# A nanobody against a MacB-like periplasmic domain

A lysine stands out from an otherwise largely hydrophobic helix face on our target, a MacB-like periplasmic core domain-containing protein from Bauldia. The sequence may be just one domain of that protein.

Target sequence: MGPPMFRYFLVTGLAIVALASSADAGRACGFEDPNSATMQRVKLNLIYPNSLYVQGAVDEALREGVLLPTHFTRPGDFFALQRTTSNLRQFAVLVDDAASDLPQFSMVLMGPVLWTRFHPTVEGITVENHVAGPLPDDLVVVMDVPALAALVSGDVSGAYANETGLVRYYGNPAEIEILRETLAAKFTR

Starting nanobody: DVQLVESGGGLVQAGGSLRLSCAASGFTFSRYIMYWGRQAPGKGREWVSGISWDGDRTAYASSVKGRFTISRDNAKNTLYLQMNNLKPEDTALYYCVKDSAPKDELGFLDGEDDYWGQGTQVTVSS

Computed backbone of the complex, before any changes:
Amino acid sequence: MGPPMFRYFLVTGLAIVALASSADAGRACGFEDPNSATMQRVKLNLIYPNSLYVQGAVDEALREGVLLPTHFTRPGDFFALQRTTSNLRQFAVLVDDAASDLPQFSMVLMGPVLWTRFHPTVEGITVENHVAGPLPDDLVVVMDVPALAALVSGDVSGAYANETGLVRYYGNPAEIEILRETLAAKFTR
Amino acid sequence: DVQLVESGGGLVQAGGSLRLSCAASGFTFSRYIMYWGRQAPGKGREWVSGISWDGDRTAYASSVKGRFTISRDNAKNTLYLQMNNLKPEDTALYYCVKDSAPKDELGFLDGEDDYWGQGTQVTVSS
């Protein structure tokens, strides 16, 4: 049960990209146990209206050739969680210079039902990955793994993601608009 | 103590209707997502339908969509399942299920903490 200590004990050399530790060690998401995500996606649908349409937008973007197979992961891929965690960190880096204007927000990646909290601080945005869910009153961002990968790589713009429904937002309308505008401004080709 | 007491099951001919009820106690009913699940003979448990805290959102398994309607009455702490156009494959023990997390402390990683009632038998004859 403890945290994944392997990554924290590589100590003798150059810095490894530091990741925020999981707050809920011992819990599983769809990357670790695909069966655990099925009921949690039903729950997502009940809480966040039209969040299911994110997967339809992913399918359409793939059919149009905007998303590529390389943006997708396979079930049971041991590297999938690590790559996704790296993409979540890079997402935070890409919006970092807007941190003073950003509210706290939580993102869920719909396929694995992987929750990440993003905390703007004076030093940038702290990423708390692999958490149980959003904090009360958090702005919530729904997308899926391929869209995150494509945004971070520059293959898809934030404006395209907003327009097509690859990303959906839930919460206070003013905070939603701040984050929508941030994605459009910071995720360009 | 959490209690979920299902009722309304029985024997019905194919094409018929039944209405299941679930009386809930021991928790603040209106703060929890509720589900119906079922288990057919020799099969594993499957989810059937779910409903949000206030009842304004519902979800259905593809096998029952259009035939079953989930609802709740928060004043009476009761969950319902209206089942129409019943088919022999709907034969199962039907369970009322309470989600593990209240709406003000949402949790998505608690795979094993949902509470299942004792169930009510539905048998659909051809």

Numbering runs sequentially along each chain, without an antibody scheme. The lysine is target Lys43, flanked on its helix by Met39, Val42, Leu46 and Ile47. The nanobody's CDR1, CDR2 and framework cover this face, while CDR3 also reaches the strand residues Val113 and Trp115 and the loops carrying Arg27 and Ala132.

All structures here are computed, so every effect on binding is a prediction, not a measurement. Each variant is compared with the reference, the best design up to that point.

## 1. p.Leu109Gly

The edit p.Leu109Gly is predicted to be tolerated, ranking level with the starting design, which stays the reference. In CDR3, Leu109 rests against target Arg27, Val131 and Ala132, whereas glycine only grazes Arg27 and Gln40. The salt bridge from binder Asp110 to Arg27 also disappears. Neither that bridge nor the leucine's packing seems to contribute much.

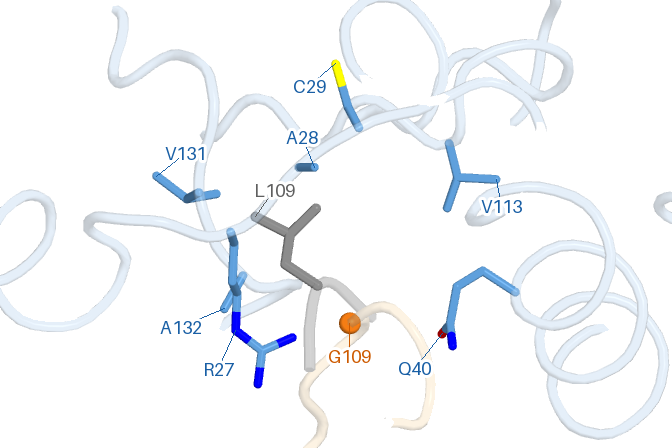
Position 109 in p.Leu109Gly, with the old side chain gray, the new residue orange, and target residues including Arg27, Val131 and Ala132 blue. Here and below, any dashes link polar atoms that lie close in one sampled model; the text goes by what most predictions agree on, which may be fewer bonds.

## 2. p.Leu106Tyr

With p.Leu106Tyr, predicted affinity falls sharply, and the edit is dropped. Leu106 of CDR3 lies between target Ile47 and Pro134, a nonpolar setting suited to an aliphatic side chain. The tyrosine variant cannot be placed reliably on the target, so its contacts are unknown. A longer, rigid ring with a hydroxyl may simply not fit there.

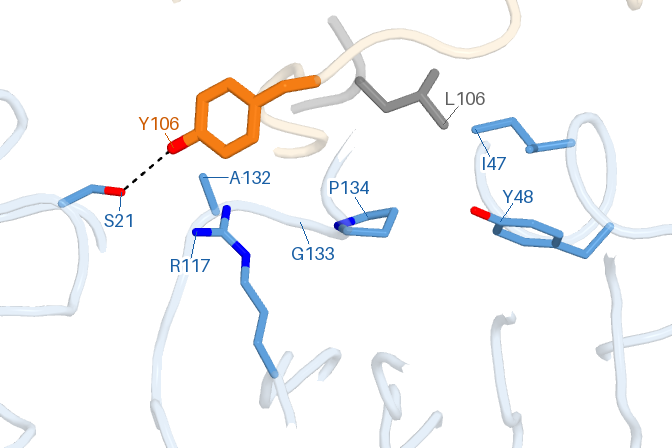
The p.Leu106Tyr site with target Ile47, Tyr48 and Pro134.

## 3. p.Arg57Asn

The CDR2 edit p.Arg57Asn ranks better and becomes the reference. Arg57 packs against target Leu46 and Pro49, at the end of the helix. Asparagine keeps that packing and adds a hydrogen bond to the Leu46 backbone. Helix ends often leave carbonyls available to a short amide, which plausibly explains the gain. The salt bridge between binder Asp110 and target Arg27 is lost, again without evident cost.

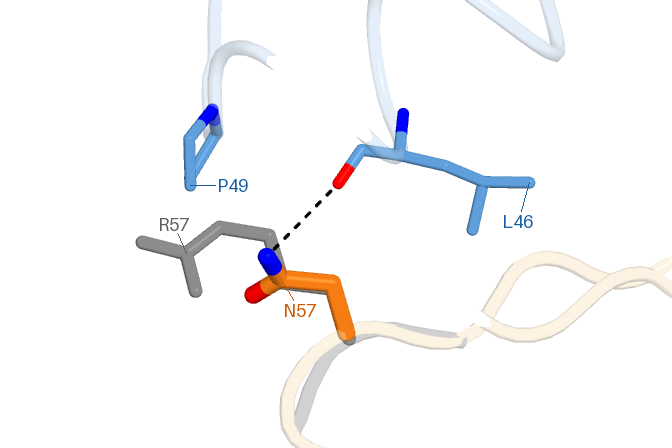
Target Leu46 and Pro49 beside p.Arg57Asn, with the old binder laid onto the new pose.

## 4. p.Phe108His

The substitution p.Phe108His is predicted to be damaging and is not kept. Phe108 of CDR3 nestles among target Gln40, Lys43, Leu44, Ile47, Val113 and Trp115, and makes a main-chain hydrogen bond with Ala132. Histidine leaves this pocket to contact and hydrogen-bond to Arg27.

The pose moves: binder Leu106 reaches Trp115 and other new contacts form, but Asn57 loses Leu46 and Ile33 loses Lys43. A smaller, polar ring is probably a poor match for so hydrophobic a recess.

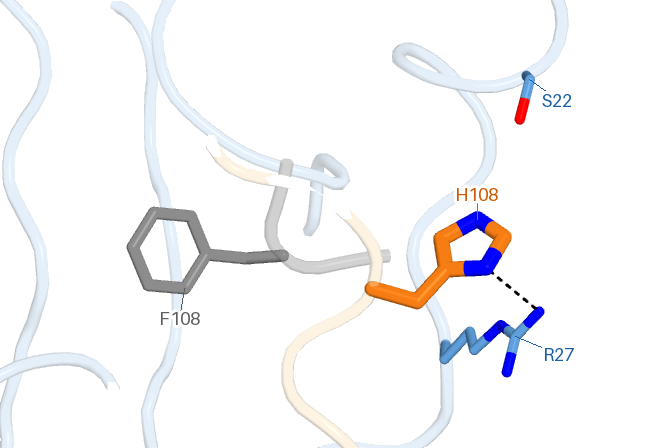
The p.Phe108His edit with target Ser22 and Arg27, the old binder superposed on the new pose.

## 5. p.Gly107Ser

Predicted affinity rises with p.Gly107Ser, which joins Asn57 in the new reference. Glycine and serine both hydrogen-bond through their backbone to target Lys43, so the contacts do not explain the gain. Serine allows fewer backbone conformations and may steady CDR3 between Leu106 and Phe108, though that is conjecture.

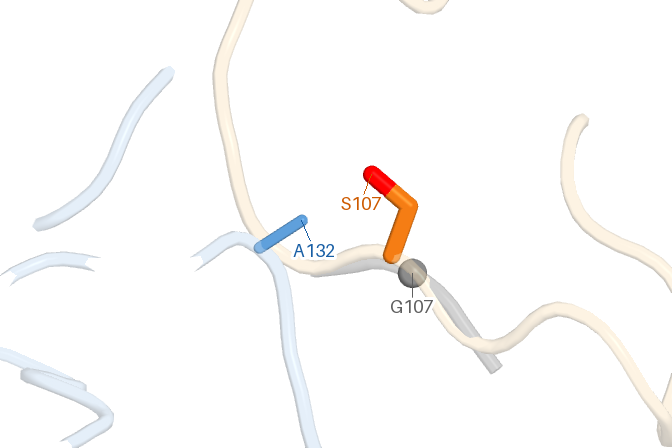
The p.Gly107Ser edit near target Ala132.

## 6. p.Asp104Glu

The ranking is essentially unchanged by p.Asp104Glu, and the reference stands. Either acid at this CDR3 position only brushes target Pro136. The extra methylene preserves the charge and finds no new partner.

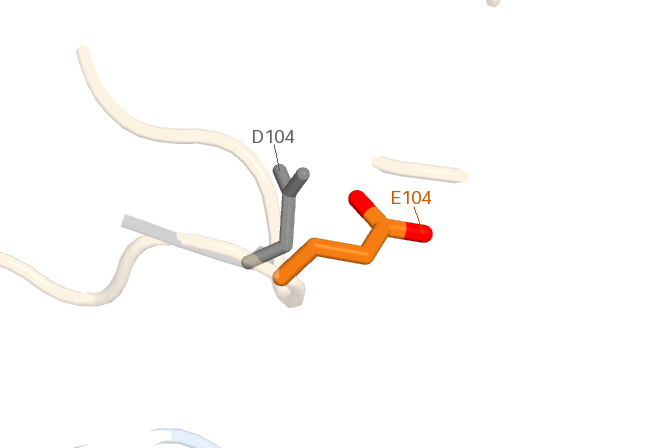
The p.Asp104Glu edit, with no target residue near enough to be drawn.

## 7. p.Leu109Gly

Repeated in the reference carrying Asn57 and Ser107, p.Leu109Gly is predicted to be harmless, though it brings no gain and is not retained. The leucine's packing against target Val131 and Ala132 gives way to glancing contact with Arg27 and Gln40. The side chain thus looks dispensable in both backgrounds.

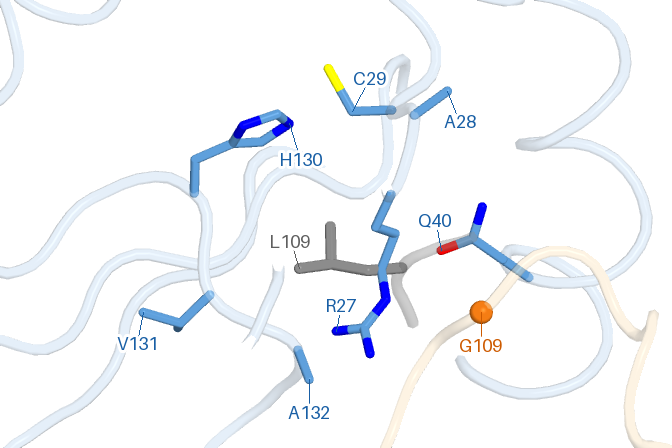
The p.Leu109Gly site with target Arg27, Gln40, Val131 and Ala132.

## 8. p.Ala59Trp

The edit p.Ala59Trp ranks neither better nor worse, leaving the reference as it is. Ala59 in CDR2 touches target Leu46. Tryptophan lies against Val42 instead, the pose adjusts, and framework Trp47 loses its own contact with Val42. The large ring appears to trade one hydrophobic contact for another.

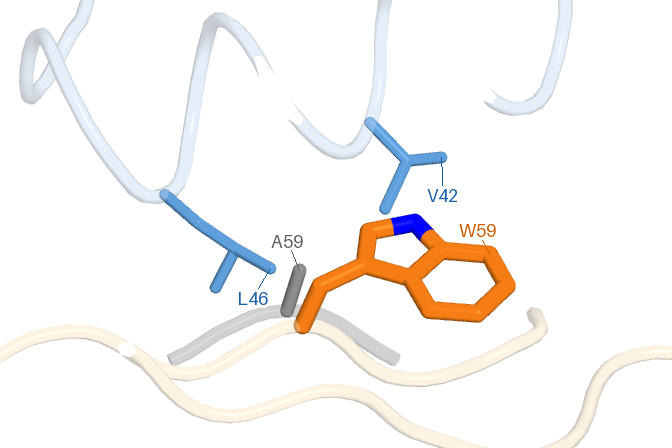
The p.Ala59Trp edit beside target Val42 and Leu46.

## 9. p.Phe108Met

The variant p.Phe108Met ranks far worse and is discarded. Methionine gives up the phenylalanine's pocket and only skims target Ala132. In the altered pose, binder Leu109 moves from Ala132 to Ile47 and Trp115, while Ile33 and Ser107 lose their hold on Lys43. Methionine is nonpolar, so polarity cannot be the whole story at position 108. The pocket seems to need a broad, flat ring as well.

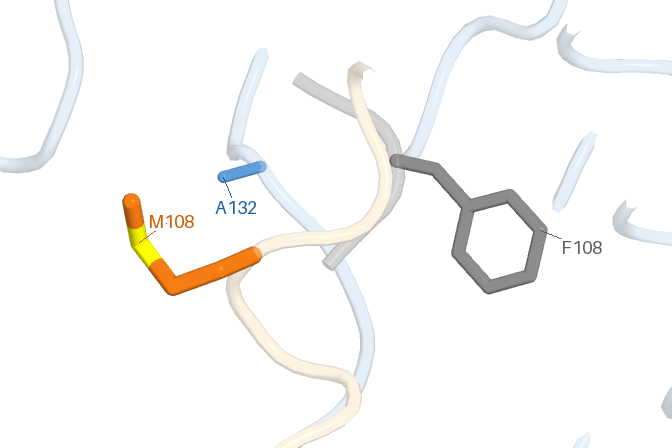
Target Ala132 and p.Phe108Met, with the old binder overlaid on the new pose.

## 10. p.Ile51Gln

Predicted affinity holds steady with p.Ile51Gln, and the edit is not adopted. The pose changes, but both residues at this CDR2 position make only marginal contact with target Leu46. That probably explains why swapping a hydrophobic side chain for an amide matters so little.

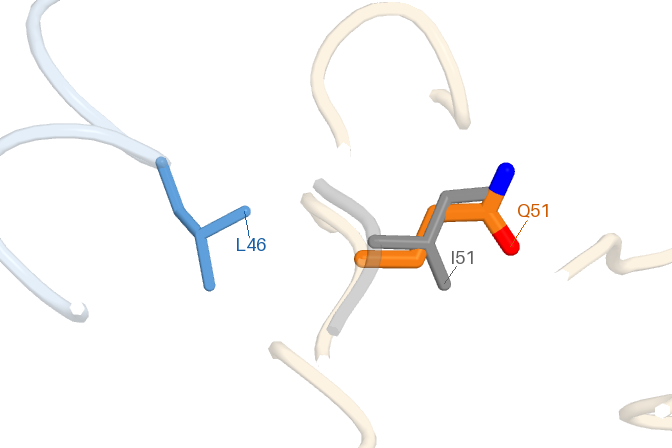
The p.Ile51Gln edit near target Leu46.

## 11. p.Leu109Arg

The substitution p.Leu109Arg is predicted to be tolerated, without displacing the reference. In a shifted pose, arginine keeps the leucine's contact with target Ala132, loses Val131 and makes a backbone hydrogen bond to Gln40. It also lies against Arg27, bringing like charges together. These effects may cancel, or, as glycine suggests, the position may just matter little.

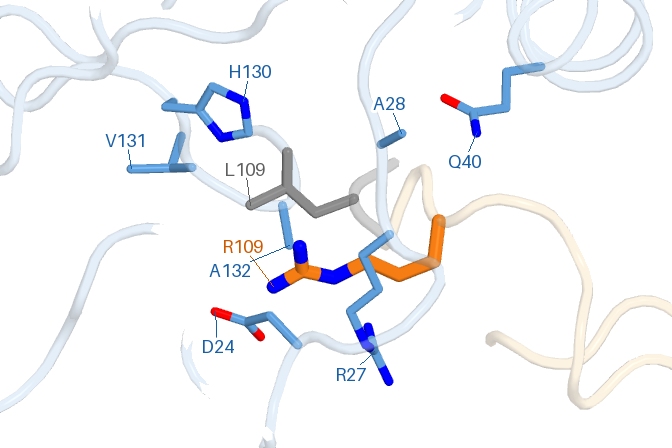
The p.Leu109Arg edit among target Arg27, Gln40, Val131 and Ala132.

## 12. p.Asp113Asn

The CDR3 edit p.Asp113Asn is predicted to be neutral, so the reference keeps its aspartate. Neither side chain contacts the target consistently, and removing the charge apparently disturbs nothing important.

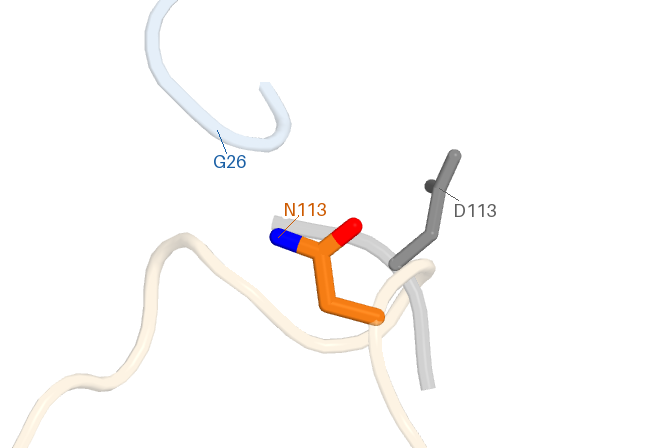
The p.Asp113Asn edit with target Gly26.

## 13. p.Phe108Val

Predicted affinity falls steeply with p.Phe108Val, which is set aside. Where phenylalanine spans the pocket from target Leu44 to Trp115, valine makes just a faint contact with Ala132. The pose slips, separating binder Ile33 from Lys43 and binder Leu109 from Ala132. Valine is presumably too short to fill the space. Taken with histidine and methionine, it points to a need for size, flatness and hydrophobicity together.

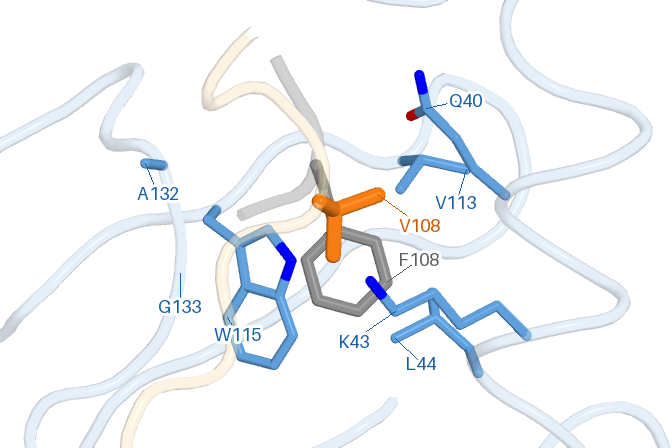
The p.Phe108Val edit with target Gln40, Lys43, Leu44, Val113, Trp115 and Ala132.

## 14. p.Leu109Tyr

The variant p.Leu109Tyr ranks about even with the reference, which is retained. Tyrosine keeps target Val131 and Ala132, extends to Arg27, Cys29, Gln40 and His130, and hydrogen-bonds to the backbone of Val113, Trp115 and Val131. As the pose adjusts, binder Phe108 gains a backbone hydrogen bond to Gln40. The contacts do not explain why so rich a network brings no predicted benefit, but the result matches those for glycine and arginine.

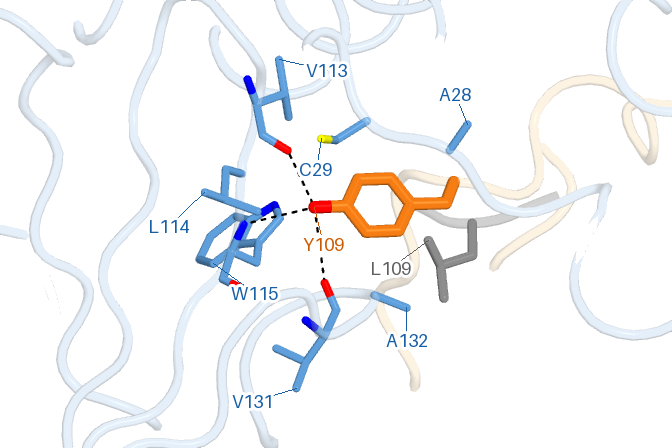
The p.Leu109Tyr edit with target Cys29, Val113, Trp115, Val131 and Ala132.

## 15. p.Asp99Asn

The edit p.Asp99Asn is predicted to be harmless but no improvement, and Asp99 stays. This CDR3 aspartate forms a salt bridge with target Lys43. Asparagine keeps the packing and offers a hydrogen bond instead, suggesting that a neutral polar partner serves the lysine about as well.

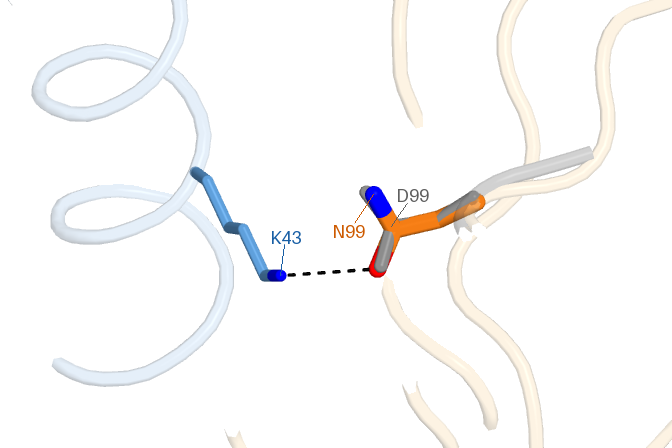
The p.Asp99Asn edit facing target Lys43.

## The final design and what the target wants

The best design overall is p.Arg57Asn/p.Gly107Ser. It ranks far better than the start, with moderate confidence in its modelled interface.

Final nanobody: DVQLVESGGGLVQAGGSLRLSCAASGFTFSRYIMYWGRQAPGKGREWVSGISWDGDNTAYASSVKGRFTISRDNAKNTLYLQMNNLKPEDTALYYCVKDSAPKDELSFLDGEDDYWGQGTQVTVSS

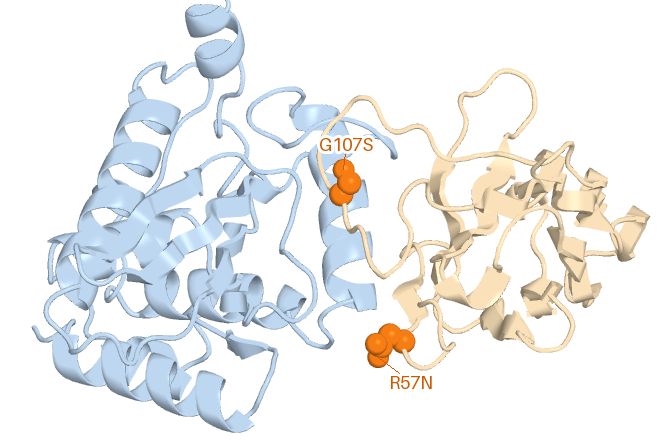
The whole final complex, with the target pale blue, the binder pale orange, and the changed side chains Asn57 and Ser107 as orange spheres.

The predictions favor a CDR3 that seats Phe108 among target Leu44, Ile47, Val113 and Trp115, with Leu106 against Ile47 and Pro134. They prefer serine to glycine at binder position 107, and a short amide at 57 to meet the target's Leu46 backbone. Target Lys43 accepts an acid or an amide at binder position 99. Binder Ile33, Tyr35, Trp47 and Trp53 cover the rest of the helix, although no variant tests them.

Binder positions 51, 59, 104 and 113 tolerate the edits tried, and 109 accepts glycine, arginine or tyrosine without gain. The changes to avoid, according to the predictions, are tyrosine at 106 and a smaller, more flexible or more polar side chain in place of Phe108.